# An antibody Fv against a Chloroflexota nucleotidyltransferase domain

The surface this binder covers is made of helices and strands, with greasy side chains set among charged ones, and it runs out into an arginine-rich tail. It belongs to a nucleotidyltransferase domain-containing protein from a Chloroflexota bacterium, and the sequence may be just one domain of that protein.

Target: MNPRRTRQVRTRKNKRVAPREIRAVVKKITQHFDPERVILFGSYAYGKPNAFSDVDLLVVLKTHERPRAKQIEIVRALSPHPFGMDILVRTPEQLEQRIRLGDPFMQEIAQRGKVLYERPRR

Starting design: VH: EVQLQESGPSLVKPSQTLSLTCSVTGDSVDLGRWSWIRKFPGNKLEYMGYIHIDGNTYYHPSLKSRISITRDTSKNQYYLQLNSVTTEDTATYYCASDWQQVWGAGTTVTVSS VL: DIVLTQSPATLSVTPGDSVSLSCRASQSVVFYLHWYQQKSHESPRLLIKYVLLRMSGIPSRFSGSGSGTDFTLSINSVETEDFGMYFCQQTASSPSTFGGGTKLEIK

This is the structural model for those sequences.
């Protein structure tokens, strides 16, 4: 009879992702993909995150690829992930279109999201 | 949720240095873009400059020789220093979260002999 | 820097009037144009973000329109609480810049 050995799992206290950790991920994104903007949304931007909350990032970039394909590419480039994250990709034109069409999800991100990066001009 | 509050002197003599503090709660100054903006008598706004996530600064060209913006992330504060003030620097000074577009209450500084 | 020109500089109206405030940019800001209200002894209050997104708590009589270089803030049926300064701001290019403002005052 093989007694099942339960590894002692340390219950971690509620532990938010620190601003410095978010900054490091944003830096990786900006260095490898040259986005126009990176916008933090969800609980880390305007809610109360807990230990299980993902860091939600909207990456605004111009691409000839489908945004979903670029999204997968970014997620893979950030591996191994230092914390739970959700990456959405939109082109600048898609973001404007969704806002003007009244998409409540995109409007909330635009209204309440925190811009963490904006590409310099000239 | 984000709150900003300016503090510092209300009266500064010509040729002195104006030093202001912005205390930030509900957000971290080591993320985003944090600015100083002033409003002159007559309601004209001037964007003075900012400090960004990586500590880089930008200053309005007219102020570049006299202005410094710094931060202390351990206190969650950032600062304005404006050297060699004149009566033309009399204004209400605001700190602001640039991309959240939230402003402090403002502090009025008079430059007078 | 992108220059924002607001017109008129002053707009004198009676409560109940509808008004339009203009903001013109020296080059395209796409849709990165925002509107603030500032009343006496208060900090500026963000009214509208990204041309058309009314912020929480802003009455429906405020609306925004435009794109590129020409933008408008409209106030349907001005109320006495609406008198004050109105500024546009662009965030398309660093540094962010403001218009010179429009003063909305009682006739």
């Amino acid at each position: 009879m093989n007694p099942r050995r339960t590894r002692q799992v340390r219950t971690r206290k509620n532990k938010r992702v620190a601003p410095r950790e978010i900054r490091a991920v944003v830096k990786k994104i900006t260095q490898h993909f040259d986005p126009e903007r990176v916008i933090l949304f969800g609980s880390y931007a305007y809610g109360k995150p807990n230990a299980f909350s993902d860091v939600d990032l909207l990456v605004v970039l111009k691409t000839h690829e489908r945004p979903r394909a670029k999204q997968i590419e970014i997620v893979r480039a950030l591996s191994p992930h230092p914390f739970g994250m959700d990456i959405l990709v939109r082109t600048p034109e898609q973001l404007e279109q969704r806002i003007r069409l009244g998409d409540p999800f995109m409007q909330e991100i635009a209204q309440r999201g925190k811009v963490l990066y904006e590409r310099p001009r000239r | 949720e984000v709150q900003l509050q300016e503090s510092g002197p209300s009266l500064v003599k010509p040729s002195q240095t104006l030093s202001l503090t912005c205390s930030v709660t509900g957000d971290s100054v080591d993320l985003g873009r944090w600015s100083w903006i002033r409003k002159f008598p007559g309601n004209k706004l001037e964007y003075m400059g900012y400090i960004h996530i990586d500590g880089n600064t930008y200053y309005h060209p007219s102020l570049k020789s006299r202005i410094s913006i710094t931060r202390d992330t351990s206190k969650n504060q950032y600062y304005l220093q404006l050297n060699s003030v004149t009566t033309e620097d009399t204004a209400t000074y605001y700190c602001a979260s640039d991309w959240q577009q939230v402003w402090g209450a403002g502090t009025t500084v008079t430059v007078s002999s | 820097d992108i220059v924002l020109t607001q017109s008129p500089a002053t707009l004198s109206v009676t409560p109940g009037d509808s008004v339009s405030l203009s903001c013109r940019a020296s080059q395209s800001v796409v849709f990165y144009l925002h509107w603030y209200q500032q009343k006496s002894h208060e900090s500026p209050r963000l009214l509208i973000k990204y041309v058309l997104l009314r912020m929480s708590g802003i009455p429906s009589r405020f609306s925004g329109s435009g794109s590129g270089t020409d933008f408008t803030l409209s106030i349907n049926s001005v109320e006495t609480e609406d008198f004050g300064m109105y500024f546009c701001q662009q965030t398309a290019s660093s540094p962010s810049t403001f218009g010179g403002g429009t003063k909305l005052e009682i006739k």

All structures and binding effects described here are computed, and none has been measured. Numbering runs sequentially along each chain and follows no antibody scheme. Binder residues are marked VH or VL, and unmarked residues belong to the target.

At the start, VH reaches the helix bearing P19 and R23 and the strand from K114 to E118. VL covers the helical surface from L95 to Q111, along with E36, R37 and R121. Each step applies swaps to the incumbent, the best design so far, and is judged against it.

## CDR-L2 and the helical surface

Step 1. Is predicted binding impaired by VL R54Y/S93N?

Prediction: Yes, impaired. In the incumbent, VL R54 hydrogen-bonds to Q111 through its backbone, and VL S93 rests against R121. The variant cannot be placed reliably on the target, so its contacts are unknown. A backbone bond could in principle survive a new side chain, which leaves the cause unclear. Both swaps are dropped.

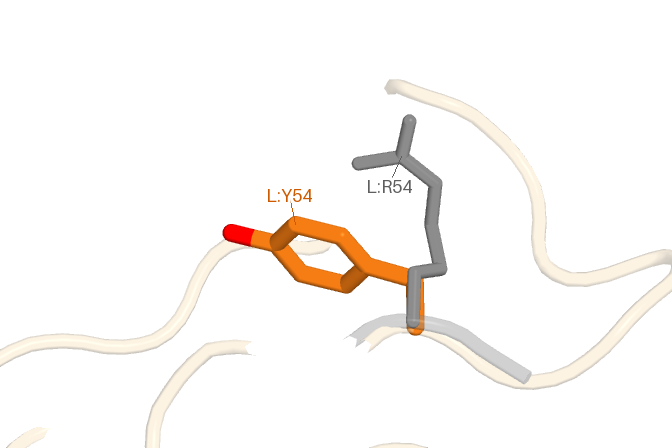
VL R54Y, with the old side chain gray and the new one orange; target residues are blue in the close-ups, though none is near enough to appear here. Each close-up shows one of several predicted models, with close polar atoms joined by dashes; the text goes by what most predictions agree on, which may be fewer bonds.

Step 2. Is the variant with VH Q100E and VL Y50L expected to be a stronger binder?

Prediction: No, it's a weaker binder. VH Q100 only grazes K114, while the ring of VL Y50 lies on A110. Glutamate might seem a natural partner for the lysine, but no dependable binding arrangement emerges. Leucine may cover the small alanine less well than a flat ring does, although either swap could be responsible. The starting design stays.

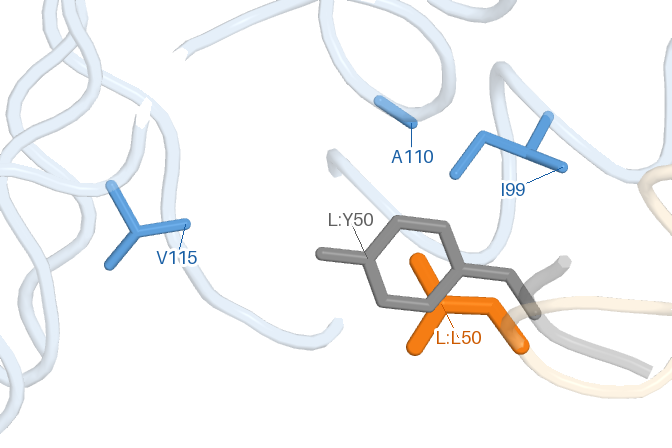
VL Y50L, shown with target residues I99, A110 and V115.

Step 3. Does the variant with VH D30G and VL L53K show enhanced predicted affinity over the incumbent?

Prediction: No, diminished. VH D30 sits lightly against P19 and R23, and VL L53 packs against I99, Q107 and Q111. The variant's position on the target is uncertain. Plausibly, lysine brings an unwelcome charge to a partly nonpolar patch, while glycine removes an acid near R23 and loosens the loop. Neither is kept.

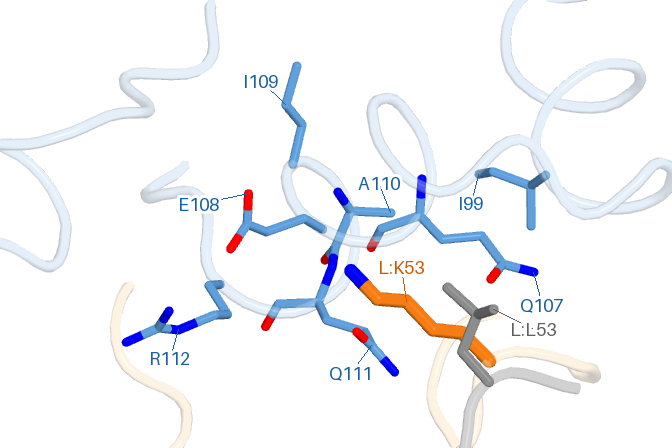
VL L53K laid onto the earlier design's pose, with I99 and the stretch from Q107 to R112.

Step 4. Is predicted binding impaired by VL K49R/Y50R?

Prediction: Yes, impaired. VL K49, a framework residue, leans on A110 and Q111 and hydrogen-bonds to their backbone, with VL Y50 alongside on A110. With adjacent arginines there, the complex has no trustworthy model. Extra positive charge may suit this arginine-rich target poorly, and the tyrosine ring is again missing. The incumbent stands.

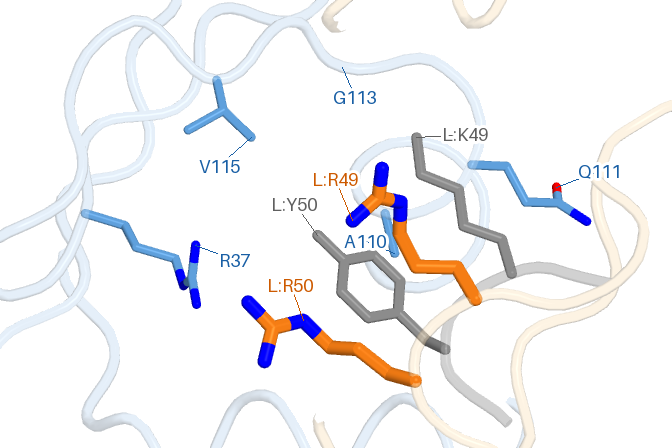
VL K49R/Y50R laid onto the earlier design's pose, with R37, A110, Q111, G113 and V115.

## The VH loops near P19 and V115

Step 5. Is the VH S28D/D98N variant expected to be a stronger binder?

Prediction: Yes, much stronger. Neither original residue has a lasting contact with the target. Now VH D28 packs against P19, and VH N98 brushes V115. Elsewhere, VH L31 gains I22, VH H52 gains Y117 and VH I53 gains V26. In exchange, VH W99 leaves L116, VL Y32 loses its hydrogen bond to R37, and VL K49 loses its bond to the Q111 backbone.

The direct gains look small for so large an effect, which suggests that VH settles differently as a whole. The credit cannot be divided between the swaps, and both enter the new incumbent.

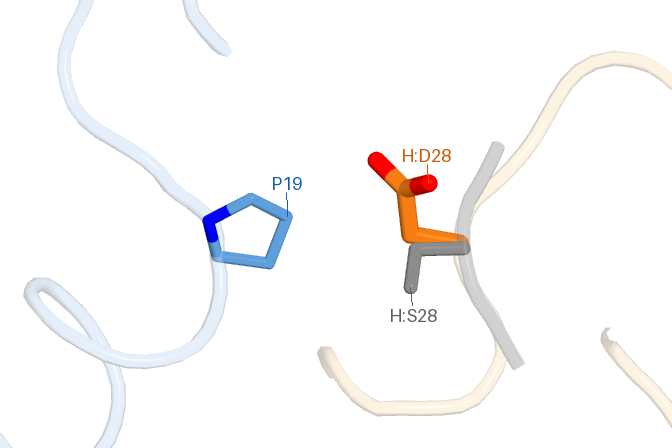
VH S28D, shown with target residue P19.

Step 6. Does the VH L31F/G32R variant show enhanced predicted affinity over the incumbent?

Prediction: No, greatly diminished. VH L31 fits against the nonpolar group of P19, I22 and L116, and VH G32 just reaches V115 and L116. No convincing pose is found for the variant. Phenylalanine keeps the greasy character, whereas arginine puts a long, charged side chain where there was none. Crowding by the arginine is therefore a reasonable guess, though it is not tested alone. The pair is discarded.

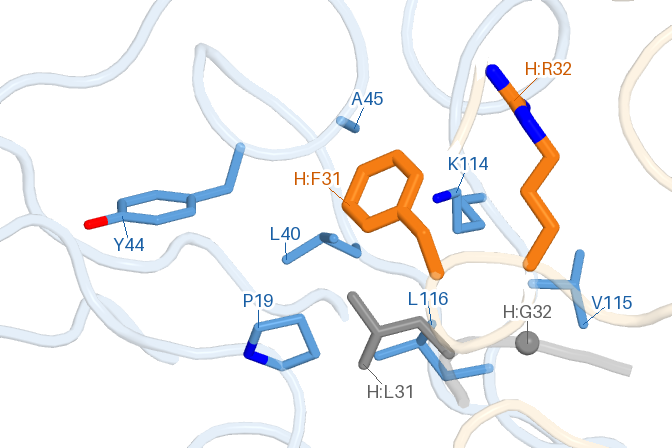
VH L31F/G32R laid onto the earlier design's pose, with target residues including P19, L40, K114, V115 and L116.

## The VL loops and the adjoining CDR-H2

Step 7. Is predicted binding impaired by VL Y32W/S56T?

Prediction: No, it's preserved. Tryptophan at VL 32 lies against R37 just as tyrosine does, and threonine at VL 56 keeps serine's glancing contact with Q111. Either aromatic ring can offer arginine a flat face, which may explain the tolerance. With no clear gain, the incumbent is unchanged.

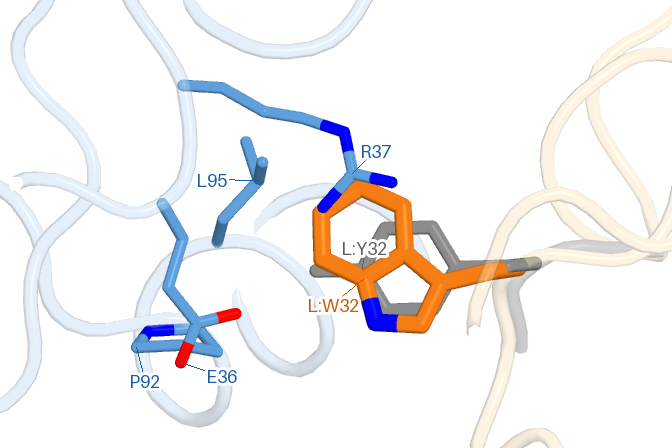
VL Y32W, shown with E36, R37, P92 and L95.

Step 8. Is the variant with VH Y50L and VL L53F expected to be a stronger binder?

Prediction: No, it's a far weaker binder. In the incumbent, VH Y50 skims E118 and P120, and VL L53 sits on I99 and Q107. The variant does not dock in any reliable way. Phenylalanine may be too bulky for VL 53, where the longer lysine also belongs to a losing pair. The lost ring and hydroxyl at VH 50 could matter as much. Neither swap goes forward.

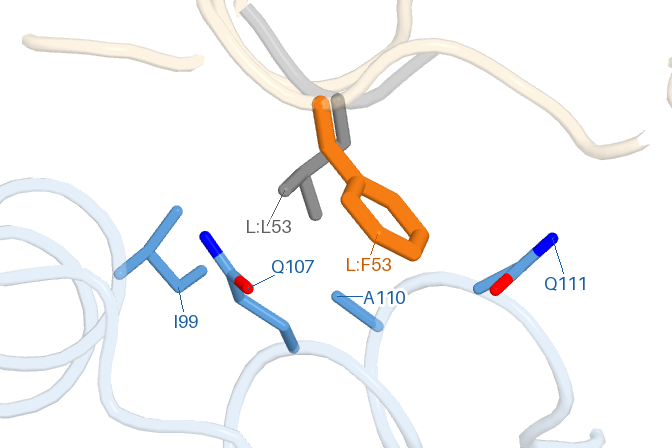
VL L53F, shown with I99, Q107, A110 and Q111.

Step 9. Does the VL L52F/A92L variant show enhanced predicted affinity over the incumbent?

Prediction: No, sharply diminished. VL L52 nestles against I99 and R100, while VL A92 hydrogen-bonds to R121 through its backbone. The variant's binding mode is unresolved. Both swaps enlarge a residue that is already close to the target, so either might push its loop out of place. Both are rejected.

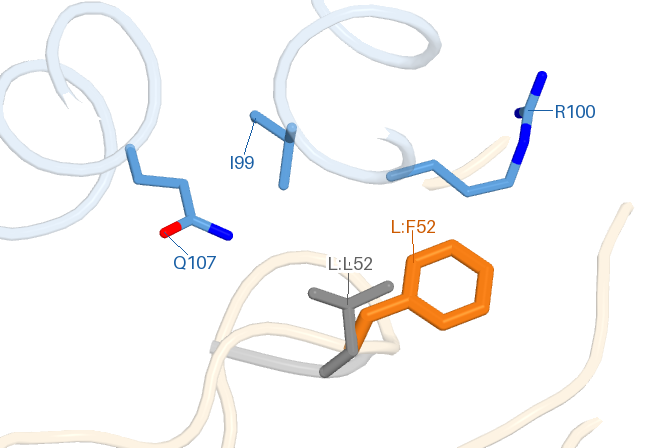
VL L52F, shown with I99, R100 and Q107.

Step 10. Is predicted binding impaired by VL V51A/S93G?

Prediction: Yes, impaired. VL V51 has a faint contact with R100, which alanine does not maintain. VL S93 grazes R121 and R122, and glycine grazes only R121. Such small losses do not fully explain the result, though trimming the side chains may also leave the loops less well supported. The incumbent from step 5 remains.

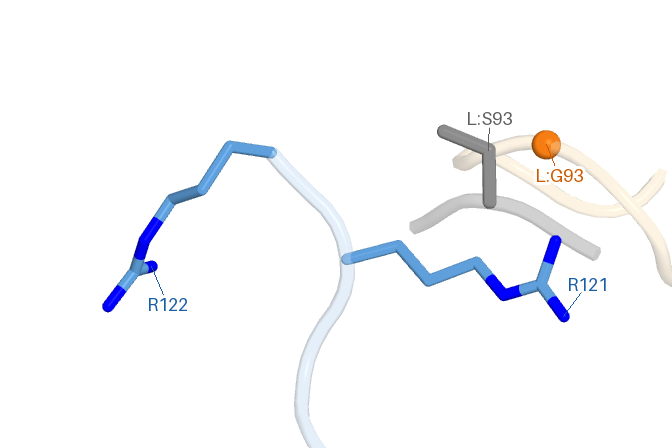
VL S93G, shown with R121 and R122.

## The strand from K114 to E118 and its flanks

Step 11. Is the VH H52N/W99P variant expected to be a stronger binder?

Prediction: Yes, stronger. Asparagine at VH 52 packs against Y117 as histidine does. Proline at VH 99 gives up tryptophan's hold on V115 and has no persistent contact of its own in this model. Meanwhile, VL K49 regains its hydrogen bond to the Q111 backbone.

These contacts hardly account for the gain. Proline may stiffen CDR-H3, or the smaller residues may let the Fv sit more comfortably. Both swaps are carried forward.

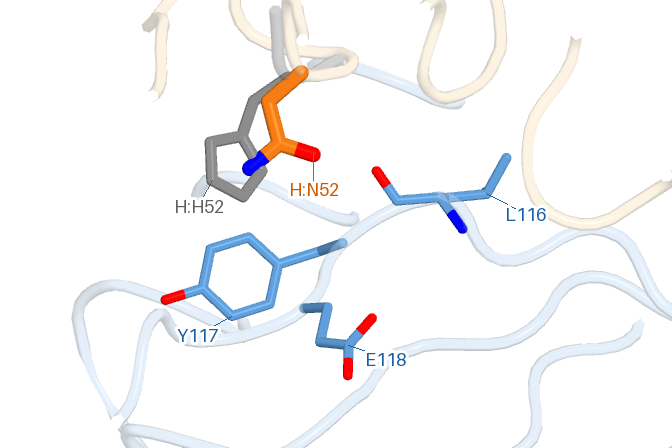
VH H52N, shown with L116, Y117 and E118.

Step 12. Does the variant with VH Y50H and VL Y32V show enhanced predicted affinity over the incumbent?

Prediction: No, diminished. Histidine at VH 50 loses the light contact with E118 and P120, and valine at VL 32 no longer holds R37. VH N52 also comes away from Y117. A new hydrogen bond from the VH D30 backbone to R23, and packing of VH P99 on G113, apparently do not compensate. Together with step 7, this suggests that R37 favors a large ring, though the VH swap may share the blame. Both tyrosines stay.

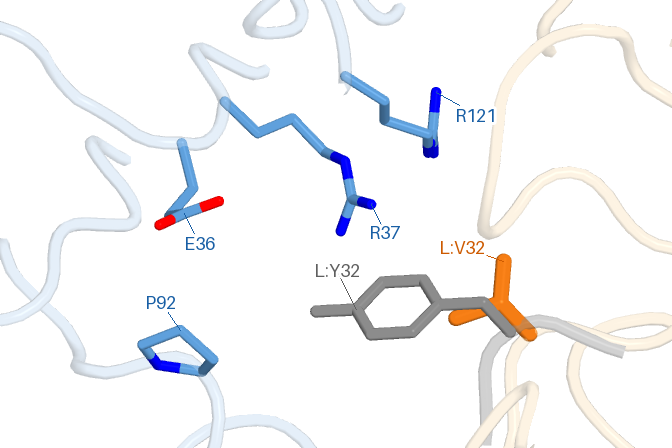
VL Y32V, shown with E36, R37, P92 and R121.

Step 13. Is predicted binding impaired by VH R33L?

Prediction: Not at all; it's enhanced. VH R33 packs against E118 and forms a salt bridge with it. Leucine gives up the bridge but packs along V115, Y117 and E118, and its backbone hydrogen-bonds to that of V115. The VL K49 bond to the Q111 backbone disappears again.

Because this swap comes alone, the gain belongs to it. An exposed salt bridge competes with water and often yields little, so a compact nonpolar side chain that lets the loop approach the strand is probably worth more here. VH L33 joins the incumbent.

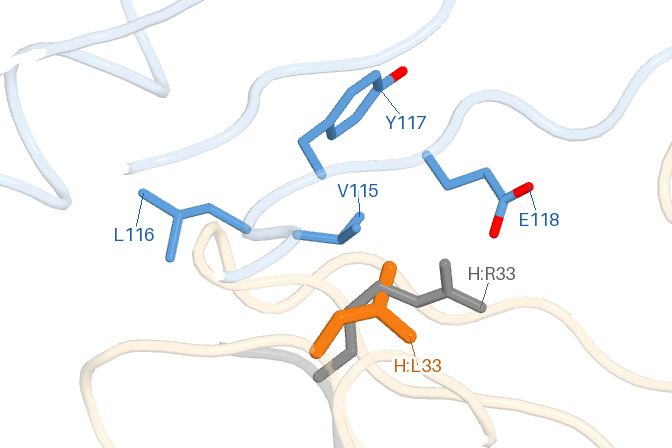
VH R33L, shown with V115, L116, Y117 and E118.

Step 14. Is the variant with VH L31Y and VL L53V expected to be a stronger binder?

Prediction: Yes, stronger. Tyrosine at VH 31 keeps leucine's packing on P19, I22 and L116 and its backbone hydrogen bond to K114. It trades contact with L40 for packing on K114. Valine at VL 53 retains A110 and Q111 but lets go of I99 and Q107. VH I53 gains Y117 as VH D54 loses it, and the backbone bonds from VH L33 to V115 and from VH I53 to L116 vanish.

A ring evidently fits at VH 31, which points further toward VH G32R as the trouble in step 6. VL 53 may prefer a compact residue. Neither swap is isolated, and both are kept.

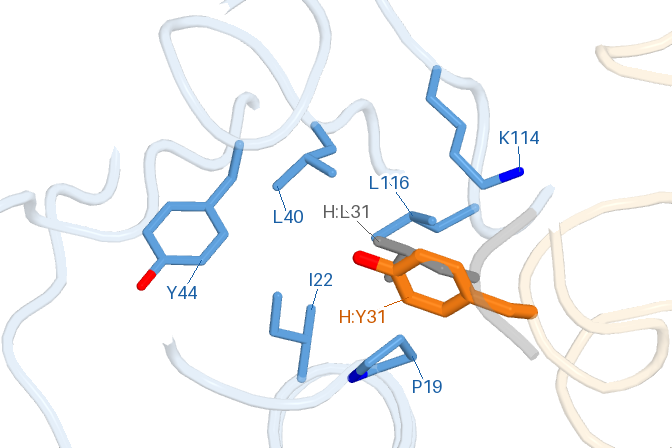
VH L31Y, shown with P19, I22, L40, Y44, K114 and L116.

## The rim at E96 and P120

Step 15. Does the variant with VH N56S and VL V30S show enhanced predicted affinity over the incumbent?

Prediction: No, comparable. VH N56 has no regular contact, whereas serine there brushes Y117 and P120. At VL 30, valine's slight contact with E96 and R100 gives way to a hydrogen bond from serine to E96. VH Y50 gains packing on E118 and a bond to the R119 backbone, and VH I53 recovers its backbone bond to L116. However, VH Y31 and VH L33 both lose L116, and VH I53 loses Y117. The polar gains and packing losses seem to cancel, so the swaps are not adopted.

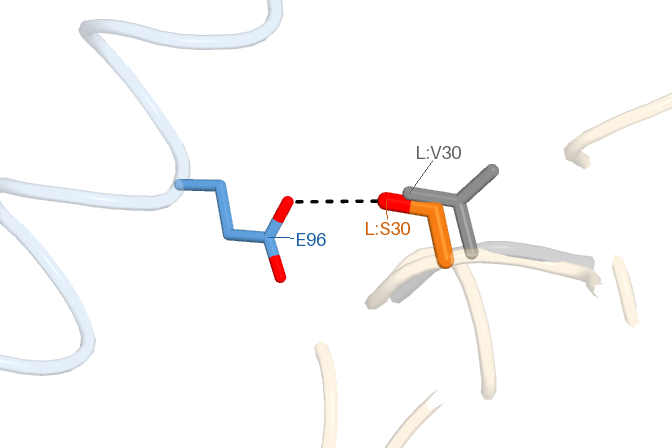
VL V30S, shown with target residue E96.

## The whole interface

The best design overall is the incumbent from step 14, carrying VH S28D/L31Y/R33L/H52N/D98N/W99P and VL L53V. It is predicted to bind far better than the starting design, and its interface is modelled with confidence.

Final design: VH: EVQLQESGPSLVKPSQTLSLTCSVTGDDVDYGLWSWIRKFPGNKLEYMGYINIDGNTYYHPSLKSRISITRDTSKNQYYLQLNSVTTEDTATYYCASNPQQVWGAGTTVTVSS VL: DIVLTQSPATLSVTPGDSVSLSCRASQSVVFYLHWYQQKSHESPRLLIKYVLVRMSGIPSRFSGSGSGTDFTLSINSVETEDFGMYFCQQTASSPSTFGGGTKLEIK

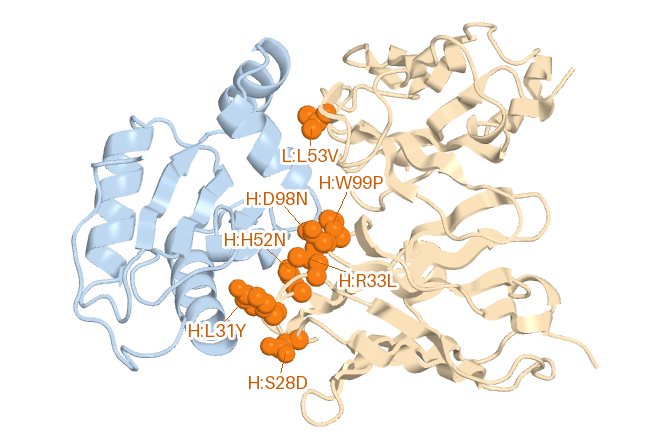
The whole final complex, with the target pale blue, the binder pale orange and the side chains that differ from the start as orange spheres.

What does this target want from a binder?

The predictions favor close, uncharged packing along the strand from K114 to E118. The clearest evidence is leucine over arginine at VH 33, since the other preferences come from paired swaps. In the final model, VH Y31 spans P19, I22, K114 and L116, VH I53 covers R23, L116 and Y117, and VH P99 rests on V115. Neutral polar side chains suit the target's backbone: VH N98 bonds to it at G113 and V115, and VH Y50 and VH N52 at E118. Acids fit the basic flank, where VH D27 pairs with K114 and VH D30 with R23.

On the helical side, the predictions favor rings at VL 31, against L95 and E96, and at VL 50, against I99 and A110. Modest aliphatic residues go beside them, with VL L52 on I99 and R100 and VL V53 on A110 and Q111. A ring at VL 32 also looks worth keeping, although its contact with R37 is not prominent in the final model.

The predictions disfavor pairs of swaps that put arginine at VH 32, add positive charge in CDR-L2, enlarge VL 52, VL 53 or VL 92, replace VL S93, or remove the tyrosine at position 50 of either chain. They also give little reason to chase a salt bridge or an extra hydrogen bond at the cost of packing on the strand.